# Designing a minibinder for a Providencia minor fimbrial subunit

Target, the Providencia minor fimbrial subunit: MTDLIKWQHHKKLALATLLFASTVQANLPESRVLPSAGTRATPGIVYVNIRGVVLAPPPCVINDGNLIDINFGEVMSTRIDGSAYKMPVNYNIKCEKMPSKAMKMSVEGNTADFDTQSLSTNIEGLGIAVMRNDSKLPVGQTINFTYPNAPQFSVVPVRDMSKTLTGGYFEAVATLLIDYQ

Starting design: MKLAEFEVKNKQGDLIGRIAVYDDGRVTMVVIANGRASKPFKLTVSMALLQLKPEQREEFLKAVSQ

A model of the two together, with the target as the first chain:
């Protein structure tokens, strides 16, 4: 009784359900979804997902109020060199009757210990650099801009070369913070 | 209903968000900056752990296991 209830609650806590499902009788085809395969079957392959939260002042709305989710897909850890797997960050800003077109923005989030200018992930030794004009934009650094000409960014995985990255699911959370100057 | 709530603070001790755990297994976050708060958004357990300090993680894991 209690174990069945915990099992149903643990569906959202993949670790316990995954361990129990791997004990034979729960071996369904869909239990071999890419996350498990990437973690166990393919050393040196990582899956990187960035959840970008947007925060803008009234009357501005970023990305129609939607999150910015960036999925790098399969990333070979040995190819992470600060330029491979670079992806654009696509977003829009819509402001009606705004009090000023002079704006500023920053990317905020937890930083990696090995690279304090880059976003941390849930794995030591793997970070996400934000790029603008082929240069790193440090996490927390403010850029000025004039609406509607918003800055364009890219994101790219970076790694601590002194560490061996294991395969698995790597995640980051960041905030695109916009405000008036 | 909300089972637990956790403040997310930066290294300077400033409040930058809140994480909530619900009885249906949802984990949500709100980001707080410059006197504004985001809409709540879902997080995986892994993403939530990334935001929490080590001392918060035991209570968080207990809450999500209910």
């Amino acid at each position: 009784m209690t174990d069945l209830i915990k099992w149903q609650h643990h569906k959202k806590l993949a670790l316990a359900t995954l361990l129990f499902a791997s004990t034979v009788q729960a071996n369904l085809p869909e239990s071999r979804v890419l996350p498990s395969a990437g973690t166990r079957a393919t050393p040196g392959i990582v899956y990187v997902n960035i959840r970008g939260v947007v925060l803008a002042p009234p009357p501005c709305v970023i990305n129609d109020g939607n999150l910015i989710d960036i999925n790098f897909g399969e990333v070979m850890s040995t190819r992470i060199d600060g330029s491979a797997y670079k992806m654009p960050v696509n977003y829009n800003i819509k402001c009606e009757k705004m009090p000023s077109k002079a704006m500023k923005m920053s990317v905020e989030g937890n930083t990696a210990d090995f690279d304090t200018q880059s976003l941390s992930t849930n794995i030591e030794g793997l970070g996400i650099a934000v790029m603008r004009n082929d240069s790193k934009l440090p996490v927390g650094q403010t850029i000025n801009f004039t609406y509607p000409n918003a800055p364009q960014f890219s994101v790219v995985p970076v790694r601590d070369m002194s560490k061996t990255l294991t395969g698995g699911y790597f995640e980051a959370v960041a905030t695109l913070l916009i405000d008036y100057q | 209903m909300k089972l637990a709530e956790f403040e997310v603070k930066n290294k300077q001790g400033d409040l930058i968000g809140r994480i909530a755990v619900y009885d249906d297994g949802r984990v949500t976050m709100v980001v707080i900056a410059n006197g504004r708060a985001s809409k709540p958004f879902k997080l995986t357990v892994s993403m939530a752990l990334l935001q929490l300090k080590p001392e918060q993680r035991e209570e968080f894991l207990k809450a999500v296991s209910q």

All structures here, and every gain, loss or lack of change, come from computation rather than measurement.

## The binder's loops and first helix

Q: The binder's A33 touches target L177, and its F41 rests on target R51, V53 and L67. What does A33L/F41S do?

A: Predicted binding is greatly reduced, and no reliable pose emerges. Serine probably cannot replace the ring's nonpolar surface, though either mutation could be responsible.

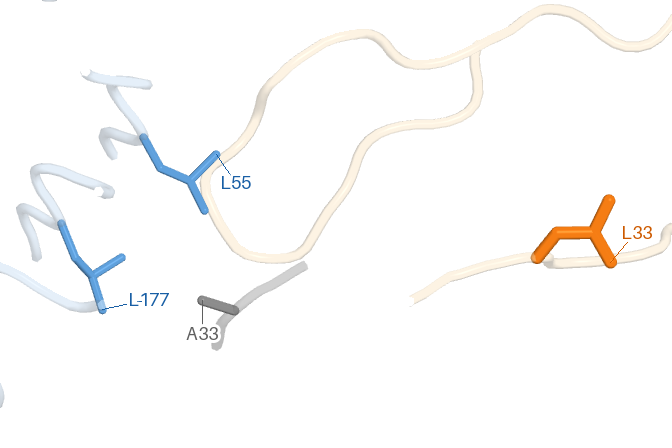
Binder A33L near target L55 and L177, overlaid on the earlier pose, with the old side chain gray, the new one orange and target residues blue. These views use one predicted model apiece and draw its polar contacts as dashes; the text counts only contacts that most of the models share.

Q: Binder R36 forms a salt bridge with target D179, hydrogen-bonds to the A56 and I178 backbones, and touches A56 and P57. Binder Q51 contacts target V173. How does R36Y/Q51Y fare?

A: Predicted affinity rises, making this the working design. In a shifted pose, Y36 lies against target L55, while Y51 covers target V173 and A174 and hydrogen-bonds to N110, A174 and T175. Added aromatic packing may outweigh the lost salt bridge, but the credit cannot be divided.

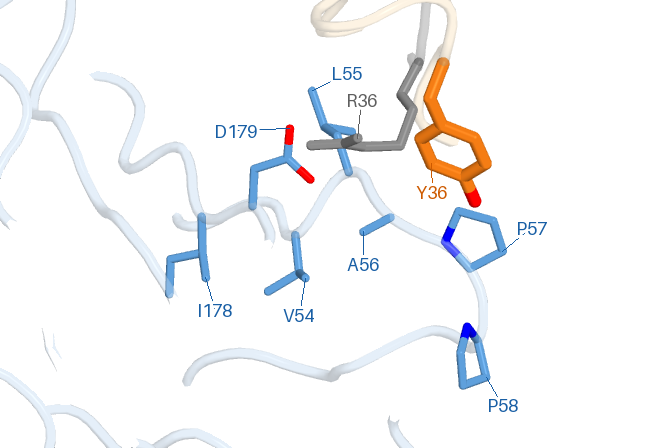
Binder R36Y beside target L55, A56, P57 and D179.

Q: Binder A33 now touches target L55. What about A33F alone?

A: It outperforms the working design in silico and is carried forward. The binder repositions, and F33 reaches target L177. The larger hydrophobic side chain likely covers this strand better, even though binder Y51 loses its bond to target T175.

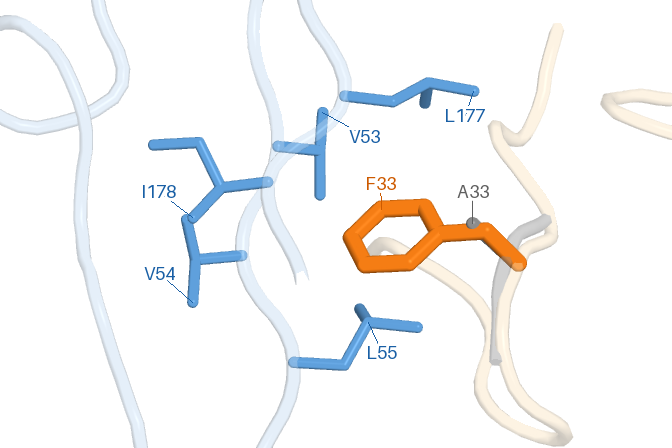
Binder A33F near target L55 and L177, with the old binder overlaid on the new pose.

Q: Binder F41 currently has no persistent target contact, and binder L52 hydrogen-bonds through its backbone to target N110. What follows from F41N/L52S?

A: A large predicted loss, with no dependable pose. The contacts do not explain it, although both hydrophobic side chains might support the binder's own shape.

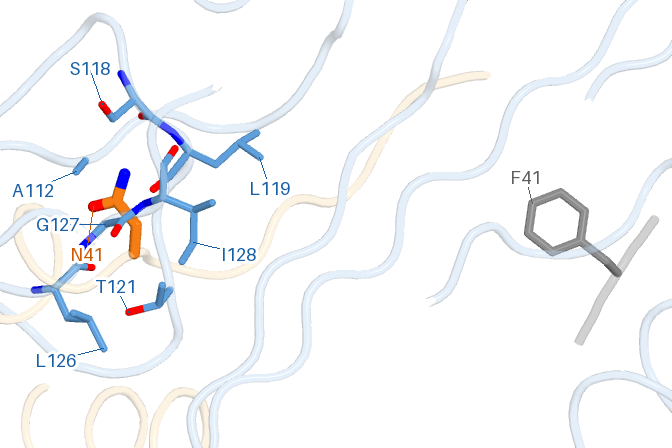
Binder F41N overlaid on the earlier pose, with target residues including S118, L119 and T121.

Q: Binder K42 makes no lasting target contact, while L52 has that backbone bond to target N110. What is the effect of K42P/L52V?

A: The pair is expected to hurt badly. The pose moves, and P42 gains a backbone bond to target R51, but binder V52 and Y51 both lose theirs to target N110. The end of the first helix may have slipped from its anchor.

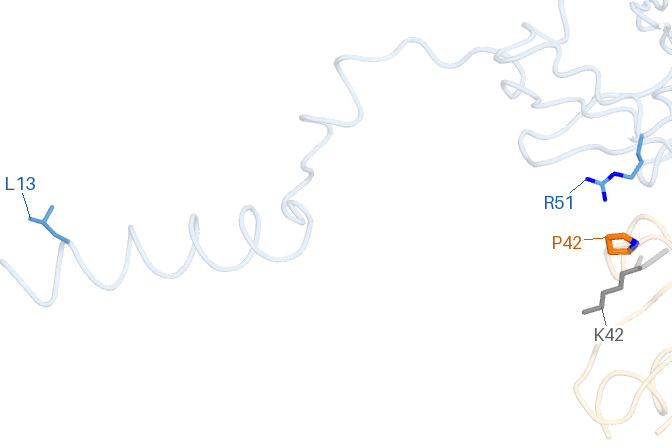
Binder K42P with target L13 and R51.

Q: Binder F33 sits on target L177, and binder K39 has no regular partner on the target. How does F33K/K39A compare?

A: Predicted affinity falls sharply. K33 still reaches target L177 and A39 stays unengaged, but the pose changes and binder Y51 loses its bonds to target N110 and A174. Lysine's flexible, charged chain is plausibly a poor substitute for a ring here.

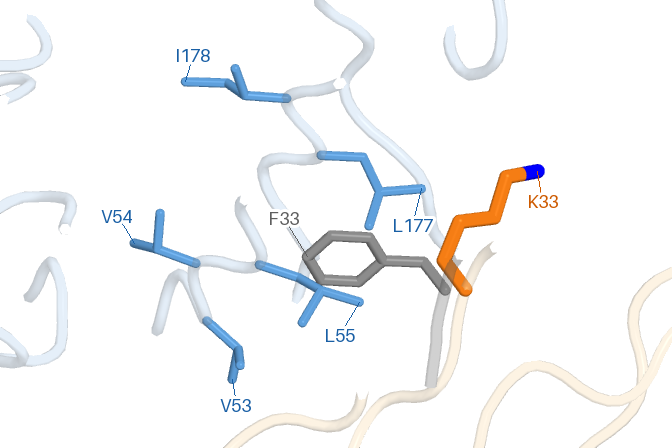
Binder F33K near target V53, L55 and L177.

## The binder's strands and their surroundings

Q: V31, on the binder's third strand, nestles against target V53 and T175. Binder R57, in the second helix, grazes target N110. What happens with V31F/R57L?

A: The variant underperforms by a wide margin in silico. F31 extends to target V173 and A174, L57 loses touch, and the displaced binder gives up contacts from S46 and L50 to target E171. The ring may crowd a space suited to valine.

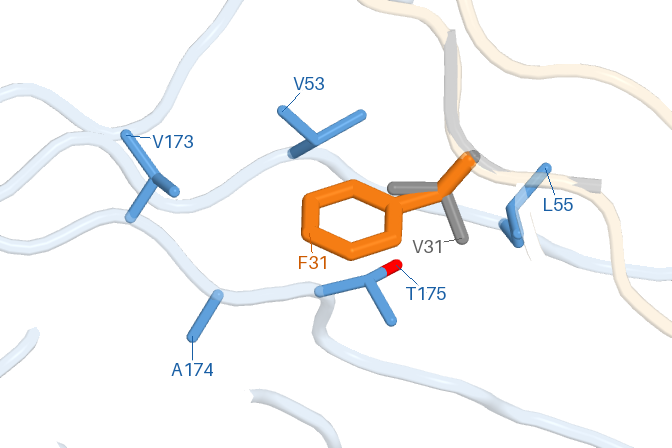
Binder V31F among target V53, V173, A174 and T175, with the old binder overlaid on the new pose.

Q: I16, on the binder's second strand, leans on target E108, and binder F33 on target L177. What does I16T/F33E bring?

A: Predicted binding is much reduced. In the altered pose, T16 has no steady partner. E33 touches target L55 and L177 but puts its negative charge near D179, so repulsion and lost packing could both contribute.

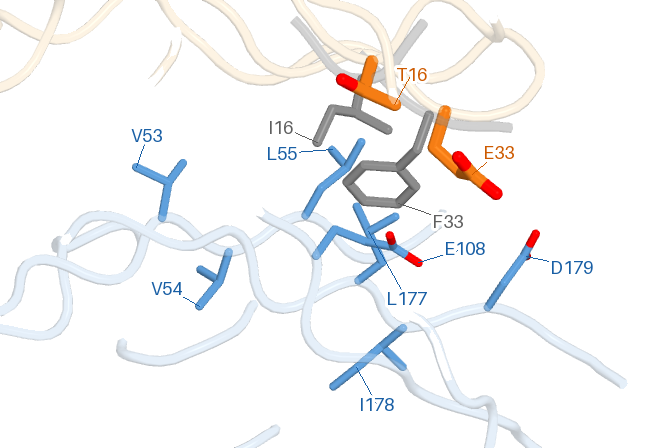
Binder I16T/F33E with target L55, E108, L177 and D179.

Q: Binder V31 still contacts target V53 and T175, and binder R57 brushes target N110. What about V31S/R57G?

A: This is expected to hurt considerably. S31 hydrogen-bonds to target T175 but leaves V53, G57 makes no stable contact, and the pose shifts. Valine may offer the right size and hydrophobicity. However, both substitutions at 31 came with removal of R57, and glycine can also destabilize a helix.

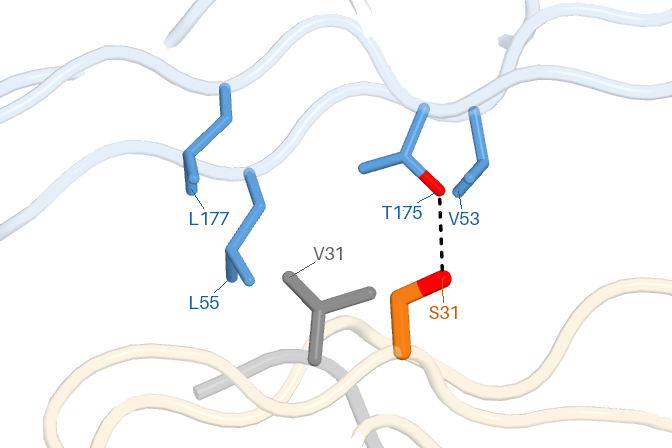
Binder V31S near target V53 and T175.

## Around the target's V53 and V173

Q: Binder K39 has no consistent target contact. Binder Y51 covers target V173 and A174, bonding to the A174 backbone and, through its own backbone, to N110. How does K39R/Y51F perform?

A: Predicted binding is greatly improved, and this becomes the working design. F51 retains its packing and the N110 bond and adds target V53. As the pose adjusts, binder M29 meets target V53 and binder F41 meets V54. Since R39 only skims target G65, dropping the hydroxyl within a hydrophobic patch is the likelier cause, though it is not tested alone.

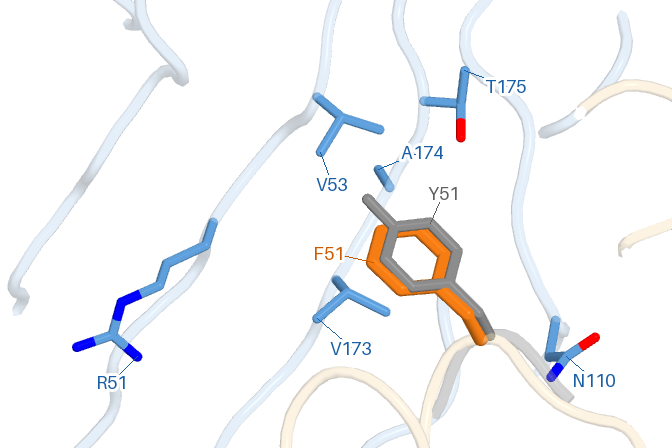
Binder Y51F with target V53, N110, V173 and A174.

Q: Binder F41 now rests on target V53, V54 and L67. Binder F51 covers target V53, V173 and A174, with its backbone bonded to N110. What does F41N/F51N do?

A: Predicted affinity drops steeply, and no trustworthy pose remains. Small polar amides presumably cannot replace the rings that cover this nonpolar surface.

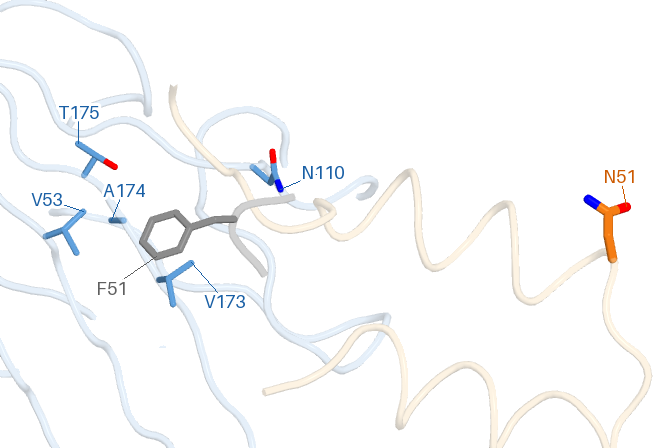
Binder F51N overlaid on the earlier pose, near target V53, V173 and A174.

Q: Binder F33 lies against target L177 and D179, and binder Y36 against target L55, P57 and P58. What comes of F33K/Y36R?

A: The result is a large predicted loss. K33 touches target L55 and L177 and forms a salt bridge with E108, while R36 pairs with target D179. The pose shifts, and binder I16 and M29 lose their packing. Exposed charge pairs seem to offer less here than aromatic contact.

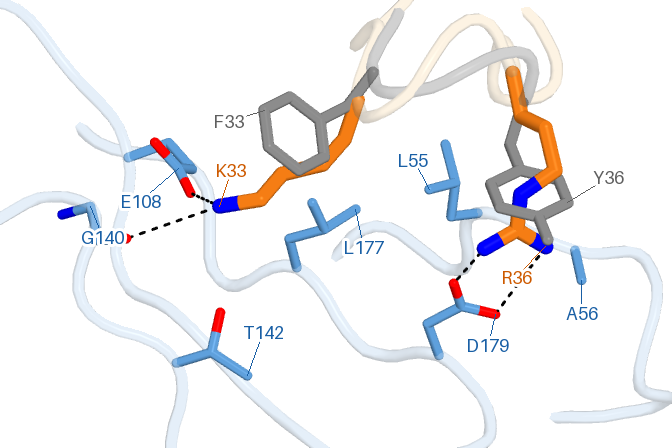
Binder F33K/Y36R with target L55, E108, L177 and D179, the old binder overlaid on the new pose.

Q: Binder F51 spans target V53, V173 and A174 and has a backbone bond to N110. What about F51I alone?

A: It strongly underperforms in silico. I51 keeps only target V173, and in the changed pose binder M29 leaves target V53. Hydrophobicity alone is evidently insufficient, probably because branched isoleucine lacks the ring's reach and flat face.

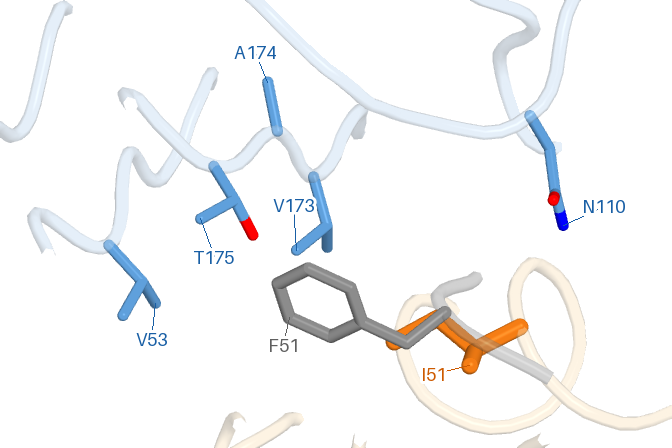
Binder F51I near target V53, N110, V173 and A174.

## Across the target's sheet and nearby loops

Q: Binder I32 lightly touches target L55, and binder M47 packs against target R51 and V173. How does I32L/M47R fare?

A: Predicted affinity falls. L32 remains marginal. R47 keeps methionine's partners and gains a salt bridge to target E171, but brings positive charge close to target R51. Repulsion may offset the new pairing, and binder M29 and F41 also lose packing as the pose moves.

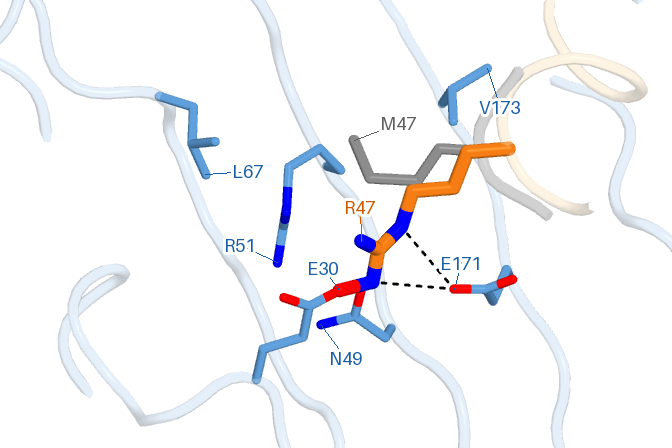
Binder M47R with target R51, E171 and V173.

Q: Binder M29 contacts target V53. Binder L50 sits among target T121, N122, E171, A172 and V173, its backbone bonded to N110. What follows from M29A/L50A?

A: Predicted binding is severely reduced, with no convincing pose. Alanine would leave gaps at both sites. The extensively packed L50 is the stronger suspect, but the two effects are not separated.

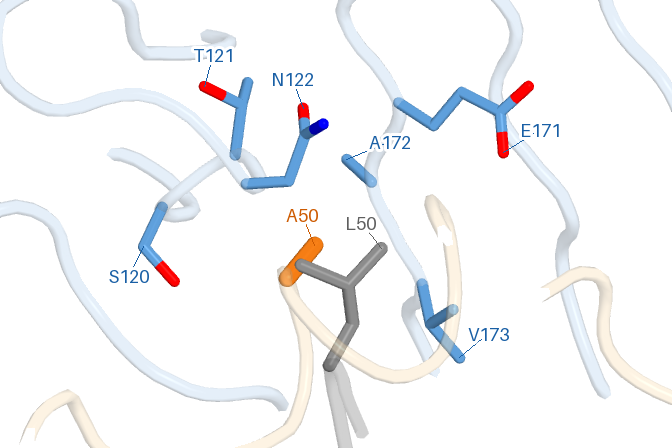
Binder L50A among target T121, N122, E171, A172 and V173.

Q: Binder I16 touches target E108, and binder K53 hydrogen-bonds to target N110. What is the effect of I16Y/K53L?

A: These mutations are expected to hurt. Y16 keeps target E108 and adds T175, but L53 only brushes N110, and binder K11 loses its bond to the backbone of target V139. The extra packing may not repay the lost hydrogen bonds.

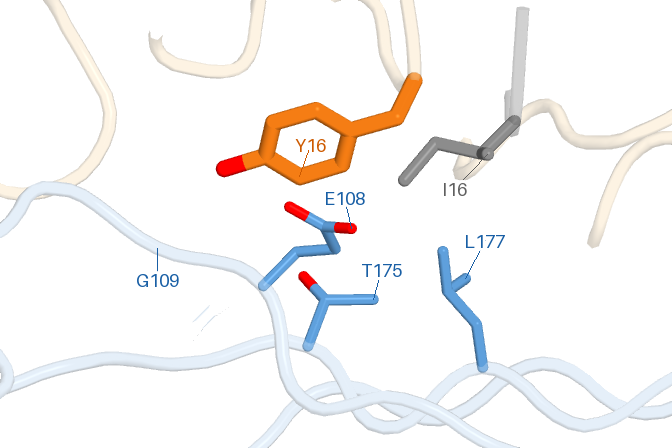
Binder I16Y near target E108 and T175.

## What this target wants

The best design overall comes from the K39R/Y51F round. It carries A33F/R36Y/K39R/Q51F relative to the start, with a large predicted gain and a confidently modelled interface.

Final design: MKLAEFEVKNKQGDLIGRIAVYDDGRVTMVVIFNGYASRPFKLTVSMALLFLKPEQREEFLKAVSQ

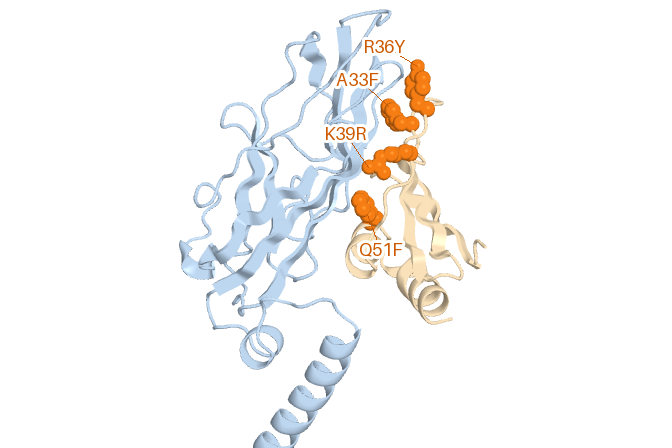
The final complex, with the target pale blue, the binder pale orange and side chains that differ from the start as orange spheres.

The predictions favor hydrophobic coverage of the target's strands. The clearest evidence, from single mutations, is for phenylalanine at binder 33, over target L177, and at binder 51, over target V53, V173 and A174. Paired mutations support keeping binder Y36 by target L55, P57 and P58, F41 on target V53, V54 and L67, and L50 by target T121 and V173. They also favor compact V31 and flexible, uncharged M29 and M47.

Around this core, the favored design hydrogen-bonds to target N110 through the backbone of binder 50 to 52 and through K53. Binder K11, N34 and S46 bond to target V139, D179 and E171, respectively.

The predictions discourage charge at binder 33 or 47, small polar residues at 41 or 51, isoleucine at 51, and probably a bulky or polar residue at 31. Variants that trade nonpolar side chains for salt bridges consistently underperform in silico.